The target was an HTH asnC-type domain-containing protein from Actinomycetota.

Target sequence: MDEKDRMILACLREDGRMANTRIAERVGLTERTVRKRLQRLTQDQGLKVLPVIDPDLIGLDTCIYVGFNVERSKLQQVAARVAAMPEVRYLAHVAGPWDLLAEAFLGSREHLADFLLKEIGELEGVTSTETINVLRIAKFGYEWEVPDVTKEHLPEHSIAHPEG

Starting nanobody, numbered sequentially along the chain: QVQLQESGGGLVQAGGSLRLTCALSERISSFRDLGWFRQPPGKEREFVASLLVQFDLPHYTDSVKGRFTISRDNAENTLYLQMNSLKTEDTAVYYCAAARGDVYGRLEQYDYWGQGTQVTVSS

Predicted structure:
């Protein structure tokens, strides 16, 4: 990831649909070079350009977190099974009172009941779970700011950079 | 110390009804999973019904669906099993159980058990 890659990512953060020609103009590259860099970023470094949608728009208005305690010998197997569940958007190995933590979105009480009873409740190797109901999502999104390696964050009272 | 005490067992004719009661020494809200199990004569203890307390979500073994209803009364710290349309194969010692986690009827994962109450269904 070099400076030109970071400038391209900043353009896409501003407008995920920005044309390659406009990106090239802003970053000082040819359109062909921008296209090649985007292909590498997408293929090799995990760049994805996706819409960010409020789950309520697609009928997924219920969010829960599920903490799992798992038998040591079954941890990888259980993690793989949970990661494959379409309701699960995020799964992590965690430290603390649980071994795994999952985030899931559901569309109804019936969907929630089926998920808990048929998917979670039938998992082999899980010794217990704890479910946290999300009452309201205060922040939702995966847009990241690209760190500016050419400038430092300034405290309110710190020295200003002498150049623009 | 957590204590569970079953009552309401007895002798009943096939087709009849019984209501089992389980008195808990702690508030129902201190548990996440409450269950009923039974041990038929000469057989191992088996799952009957459980309740995920947070969701008030019951589930049942197939052989009792539509005939048995698990419920609770928070004010009385009491779990119930309403058993309707009883069959001779429902004859067993019935146990209530409680867990601090959601354990989904997995017998070995319940932390606290009652002493059991006998239900006998005659033909």
């Amino acid at each position: 990831m070099d400076e030109k890659d970071r400038m391209i990512l900043a353009c896409l953060r501003e407008d995920g649909r920005m044309a390659n020609t406009r990106i090239a103009e802003r970053v000082g590259l040819t359109e062909r070079t921008v296209r090649k860099r985007l292909q590498r970023l997408t293929q090799d470094q995990g760049l994805k350009v996706l819409p960010v949608i409020d789950p309520d728009l697609i009928g997924l208005d219920t969010c829960i977190y599920v903490g799992f305690n798992v038998e040591r010998s079954k941890l990888q197997q259980v993690a793989a099974r949970v990661a494959a569940m379409p309701e699960v958007r995020y799964l992590a190995h965690v430290a603390g009172p649980w071994d795994l933590l999952a985030e899931a979105f559901l569309g109804s009480r019936e969907h929630l009941a089926d998920f808990l009873l048929k998917e979670i409740g039938e998992l082999e190797g899980v010794t217990s779970t704890e479910t946290i109901n999300v009452l309201r999502i205060a922040k939702f999104g995966y847009e990241w700011e690209v760190p500016d390696v050419t400038k430092e964050h300034l405290p309110e009272h710190s020295i200003a950079h002498p150049e623009g | 110390q957590v204590q569970l005490q079953e009552s309401g067992g007895g002798l009943v004719q096939a087709g009849g009804s019984l209501r089992l009661t389980c008195a808990l020494s702690e508030r129902i809200s201190s548990f996440r999973d409450l269950g009923w199990f039974r041990q038929p004569p000469g057989k191992e203890r088996e799952f009957v019904a459980s309740l995920l307390v947070q969701f008030d979500l019951p589930h049942y073994t197939d052989s009792v669906k539509g005939r048995f209803t698990i419920s609770r009364d928070n004010a009385e710290n009491t779990l119930y099993l309403q058993m309707n349309s009883l069959k001779t194969e429902d004859t067993a010692v019935y146990y209530c159980a409680a867990a601090r986690g959601d354990v989904y009827g997995r017998l070995e994962q319940y932390d606290y058990w009652g002493q059991g109450t006998q239900v006998t269904v005659s033909s």

All structures and binding outcomes described here were computed, and none was measured.

## Variant 1: Q109V

With Q109V in the binder's CDR3, computed binding went down sharply from the starting design, which remained the parent. Q109 had rested against target T127, whereas the valine variant could not be placed reliably on the target. A short, branched side chain may have lacked the reach needed here.

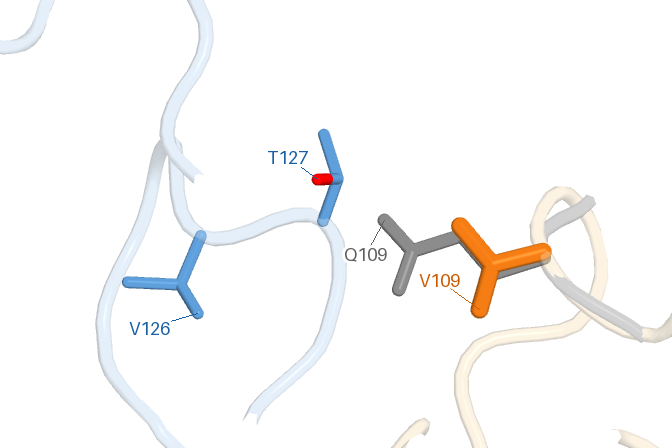
Binder mutation Q109V near target V126 and T127, with the old side chain in gray, the new one in orange and target residues in blue. Only one of the repeated predictions is pictured each time, with dashes for its possible hydrogen bonds; only those that persist from model to model count as bonds in the text.

## Variant 2: L57R and R106K

Pairing L57R in CDR2 with R106K in CDR3 ranked far worse than the parent. Binder L57 had touched target A113 and L117, and R106 had hydrogen-bonded to the backbone of target G121 and L123. No dependable complex emerged for the variant. Putting a charge against a nonpolar helix face was a plausible cost, although this comparison could not separate the two mutations.

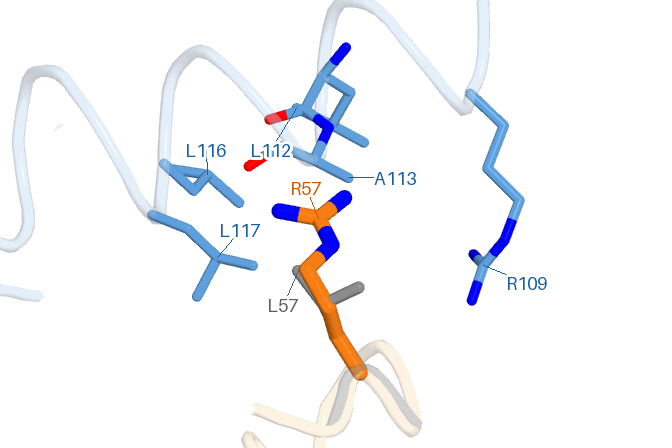
The binder's L57R mutation beside target R109, L112, A113, L116 and L117.

## Variant 3: Y104L

The CDR3 mutation Y104L was disfavored by the calculation. The parent's tyrosine lay against target L116, L117, I120 and G121, and with leucine the binding arrangement became uncertain. Since leucine is also hydrophobic, the site seemed to need something more particular, perhaps the length or flat face of the aromatic side chain.

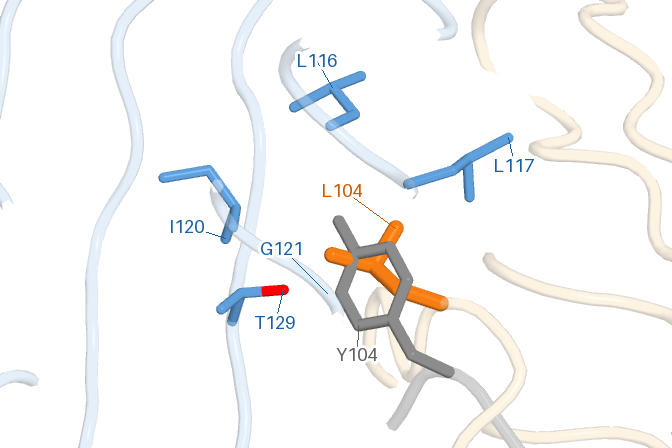
Y104L on the binder, shown with target L116, L117, I120, G121 and T129.

## Variant 4: F55S

Predicted affinity was much lower after F55S in CDR2. Binder F55 had nestled among target L112, L116, T131 and N133, spanning helix and strand, and made a backbone hydrogen bond to target R109. The serine variant had no convincing docked position. Its small polar side chain probably left bare the surface that the ring had covered.

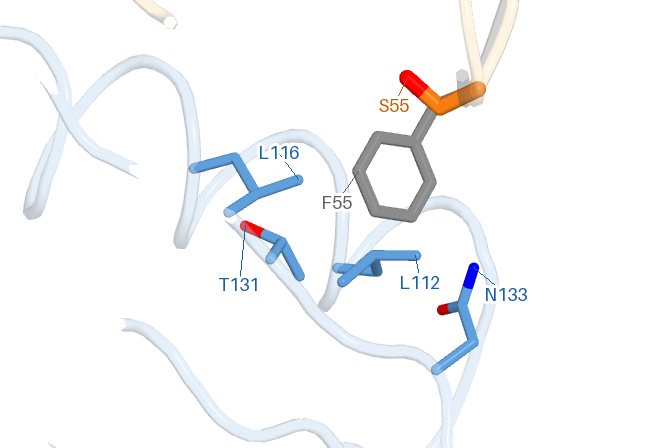
Binder F55S among target L112, L116, T131 and N133.

## Variant 5: R32L

R32L, in CDR1, was strongly disfavored by the calculation. The arginine had lain against target E130, and the model could not settle on a complex once it was replaced. Leucine offers neither positive charge nor side-chain hydrogen bonding, which may have made it a poor neighbor for the glutamate.

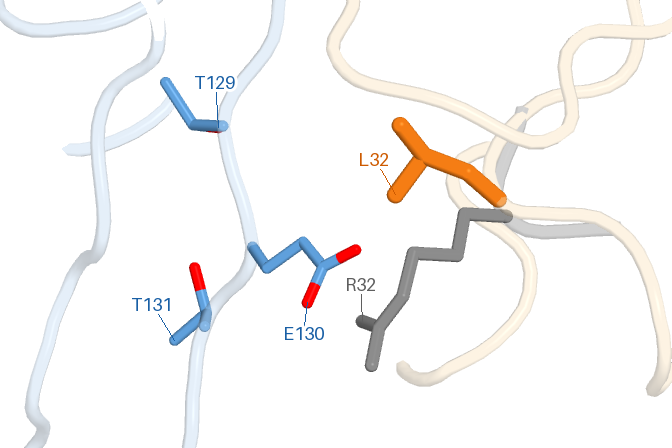
The binder's R32L mutation alongside target T129, E130 and T131.

## Variant 6: G101F

Introducing G101F into CDR3 sent computed binding down steeply. The glycine had only grazed target S128 and T129, and no trustworthy contacts could be assigned to the phenylalanine. The ring may have crowded the target strand or distorted the loop next to binder D102. Light contact did not necessarily mean spare room.

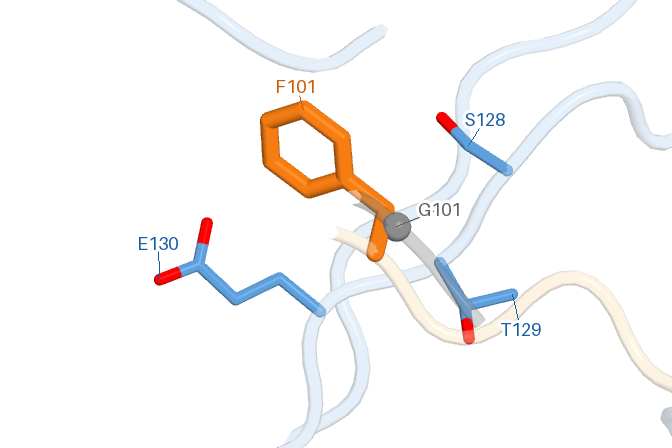
G101F on the binder next to target S128, T129 and E130.

## Variant 7: F55L

The variant carrying F55L in CDR2 ranked worse than the parent. Its placement was too uncertain to show whether leucine kept any of the ring's contacts with target L112, L116, T131 and N133. The setback was smaller than with serine, suggesting that a nonpolar side chain did part of the job, while phenylalanine filled the site more fully.

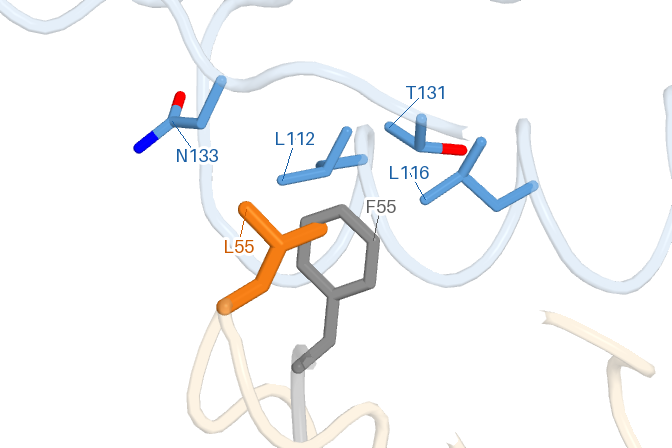
Binder F55L with target L112, L116, T131 and N133 around it.

## Variant 8: D102P and Y104F

Together, the CDR3 mutations D102P and Y104F gave a much lower predicted affinity. In the parent, binder D102 touched target T129 and shared a main-chain hydrogen bond with it, while Y104 met target L116, L117, I120 and G121. The variant yielded no reliable interface. Proline restricts the backbone and has no amide hydrogen, so it may have disrupted the pairing, but loss of the tyrosine hydroxyl could also have contributed.

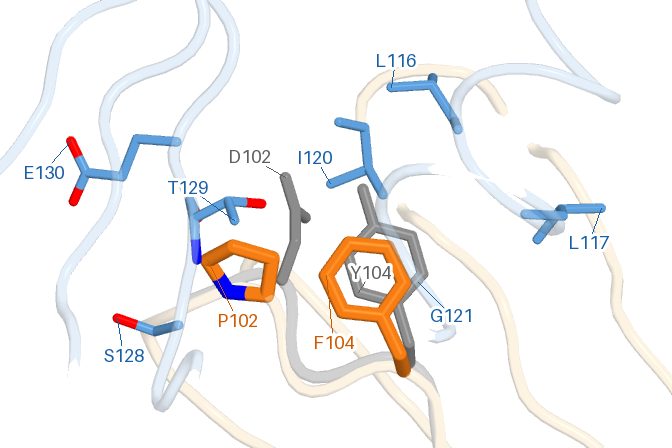
Binder mutations D102P and Y104F near target L116, L117, I120, G121 and S128 through E130.

## Variant 9: D102G

Computed binding fell a long way with D102G alone. Glycine could in principle have kept the aspartate's main-chain hydrogen bond to target T129, yet the variant found no well-defined position on the target. The side chain therefore seemed to matter too, either through its contact with T129 or by steadying a loop that glycine would make more flexible.

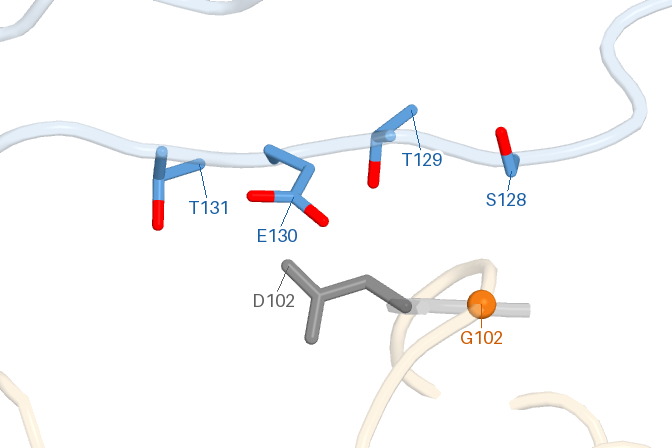
The binder's D102G mutation beside target S128, T129, E130 and T131.

## Variant 10: Y104Q and R106N

The calculation heavily disfavored the CDR3 combination of Y104Q and R106N. It removed both the ring that met the target helix around L117 and I120 and the long side chain that reached the backbone of target G121 and L123. No credible complex was obtained. The replacement amides could form hydrogen bonds but may have offered too little surface or reach, and their separate effects were unknown.

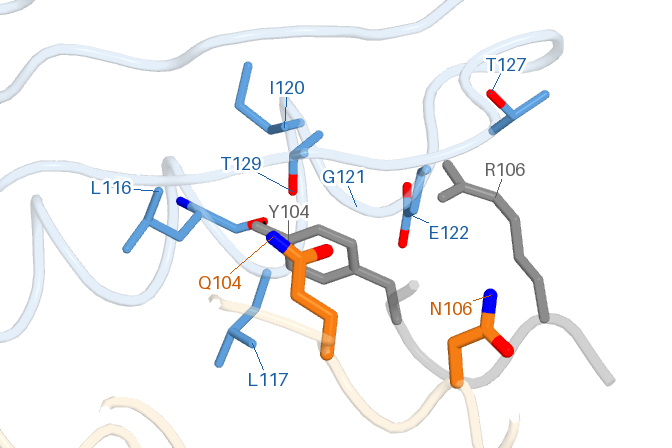
Y104Q and R106N on the binder, with target L116, L117, I120, G121, E122, T127 and T129.

## Variant 11: Y104F and R106T

Predicted affinity was lower when Y104F was combined with R106T. Binder position 104 kept a ring that might still have met the target helix, but threonine was probably too short to reproduce the arginine's bonds to target G121 and L123. The modelled arrangement was too doubtful to confirm either idea. The smaller loss than in variant 10 was consistent with a benefit from the ring, although position 106 also differed.

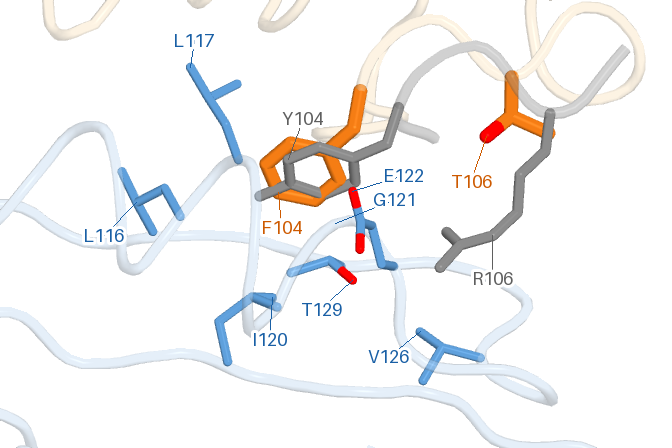
Binder Y104F and R106T near target L116, L117, I120, G121, E122, V126 and T129.

## Variant 12: G101S and Q109Y

With G101S and Q109Y in CDR3, the design ranked better and became the new parent. Binder S101 remained at the fringe, brushing target S128, T129 and now E130. Y109 took over the glutamine's contact with target T127, where its broad ring may have fitted more closely.

Contacts also shifted elsewhere. Binder L52 came against target L117, binder R32 lost its packing against target E130, and binder Y104 drew away from target L116 and L117. Neither mutation was tested alone, so the gain belonged to the pair and may have involved this wider adjustment.

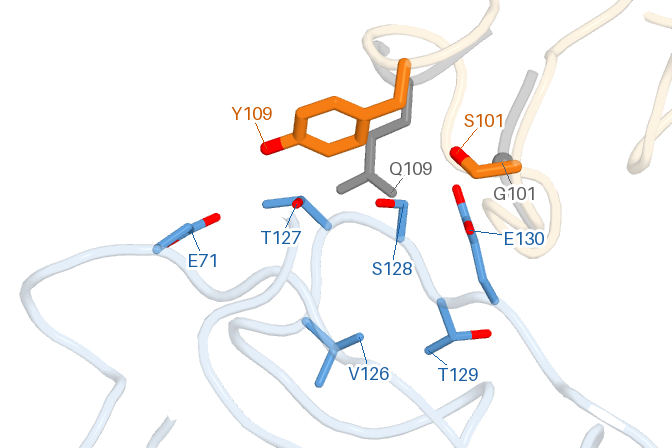
The binder's G101S and Q109Y mutations with target E71 and V126 through E130.

## Variant 13: Y109E

Y109E drove computed binding far below that of the new parent. The binder's tyrosine had leaned on target T127, while the glutamate variant could not be docked with any certainty. Besides removing the ring, the mutation may have brought a negative charge too close to target E71. Together with the valine result, this suggested a preference for a long, uncharged side chain.

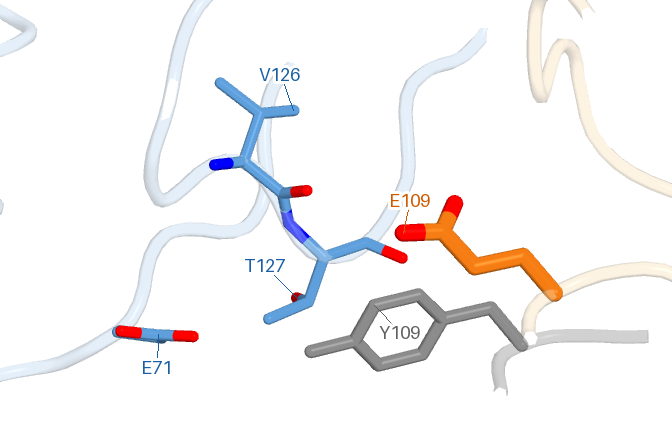
Binder Y109E beside target E71, V126 and T127.

## Variant 14: Y104N

The CDR3 variant Y104N ranked far worse. In this parent, binder Y104 contacted target I120, G121 and T129 and also hydrogen-bonded to T129. Asparagine left the interface unresolved, and was probably too short to bridge helix and strand. Neither a nonpolar leucine earlier nor a polar amide here could stand in for tyrosine, which combines both properties.

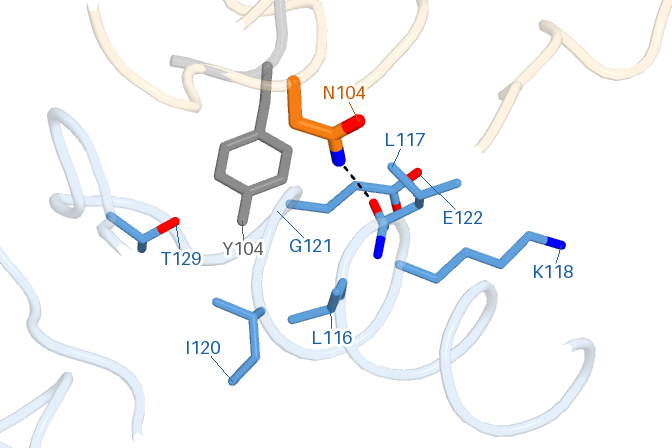
Y104N on the binder, shown with target L116 through K118, I120 through E122, and T129.

## Variant 15: R32Y

Predicted affinity was essentially unchanged by R32Y in CDR1, and the parent kept its arginine. By this stage binder R32 hydrogen-bonded to the backbone of target T131, whereas the tyrosine lay against target E130 instead. The exchange appeared roughly even. Positive charge thus seemed dispensable here, and the earlier leucine may have lacked reach or polarity, though it was tested in a different parent.

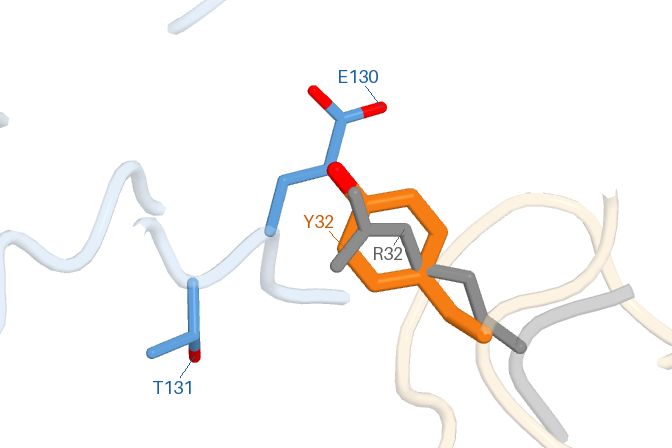
The binder's R32Y mutation next to target E130 and T131.

## Variant 16: L57F

L57F in CDR2 was favored by the calculation and carried forward. The parent's leucine touched only target A113, while phenylalanine extended across target R109, L112, A113 and L116. The larger ring probably buried more of the mostly nonpolar helix face, beside the patch covered by binder F55. That reading also fitted the poor showing of the pair that included L57R.

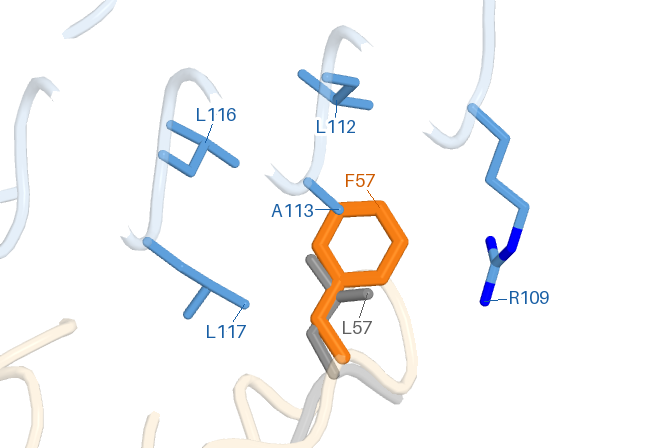
Binder L57F alongside target R109, L112, A113, L116 and L117.

## Variant 17: R106K

Computed binding went up with R106K in CDR3, and the mutation was kept. The arginine had hydrogen-bonded to the backbone of target G121, L123 and V126, and lysine retained the bonds to L123 and V126. The contacts alone did not explain the gain, though lysine's compact charged tip may have suited the backbone carbonyls of this loop.

The same mutation had been part of variant 2. Its result here pointed to L57R as the likelier cause of that loss, with the caveat that the parent had changed in between.

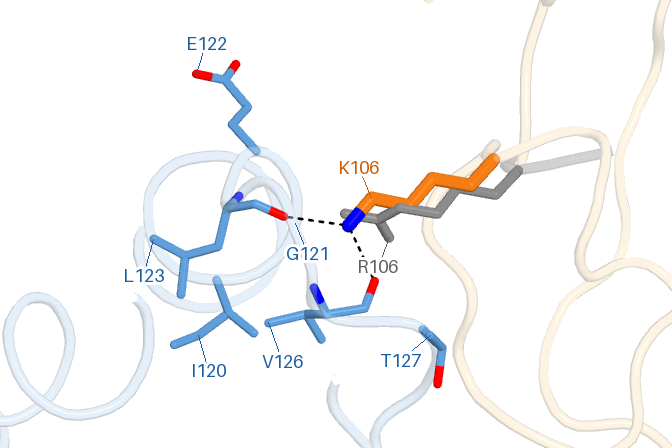
R106K on the binder near target I120 through L123, V126 and T127.

## The resulting design

Variant 17 was the best design overall. It carried L57F, G101S, R106K and Q109Y, ranked far better than the starting nanobody and had a confidently predicted interface.

Final sequence: QVQLQESGGGLVQAGGSLRLTCALSERISSFRDLGWFRQPPGKEREFVASLLVQFDFPHYTDSVKGRFTISRDNAENTLYLQMNSLKTEDTAVYYCAAARSDVYGKLEYYDYWGQGTQVTVSS

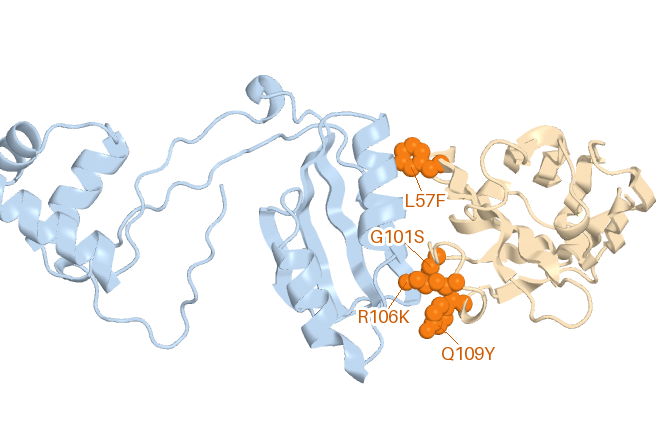
The whole final complex, with the target in pale blue, the binder in pale orange and the side chains changed from the start as orange spheres.

## What this target wants from a binder

The predictions favored aromatic side chains against the target's helical surface from R109 to G121. In the final complex, binder F55 and F57 shared the patch around target L112 and L116, with binder L52 and H59 against target L117. Binder Y104 reached from target L116, I120 and G121 to a hydrogen bond with T129. Every smaller replacement at binder position 55, and every variant that gave up Y104, lowered predicted affinity.

Along the neighboring strand and loop, the favored design relied on hydrogen bonds to the target backbone, from binder Q54 to target T131, binder D102 to target T129, and binder K106 to target L123 and V126. Position 106 appeared to suit a long, positively charged donor, with lysine ahead of arginine. Binder position 109 suited a long, neutral side chain, and its final tyrosine both touched target T127 and hydrogen-bonded to target E71. Position 101 accommodated the small glycine or serine, and position 32 accepted arginine or tyrosine. Binder L52, Q54, H59 and V103, the last of which contacted target S128, were never varied, so their preferences remained unknown.

The calculations argued against a bulky ring at binder position 101, glycine at 102, leucine at 32, and valine or glutamate at 109. Arginine at 57, proline at 102 and short polar residues at 106 also looked unfavorable, although each was seen only alongside another mutation.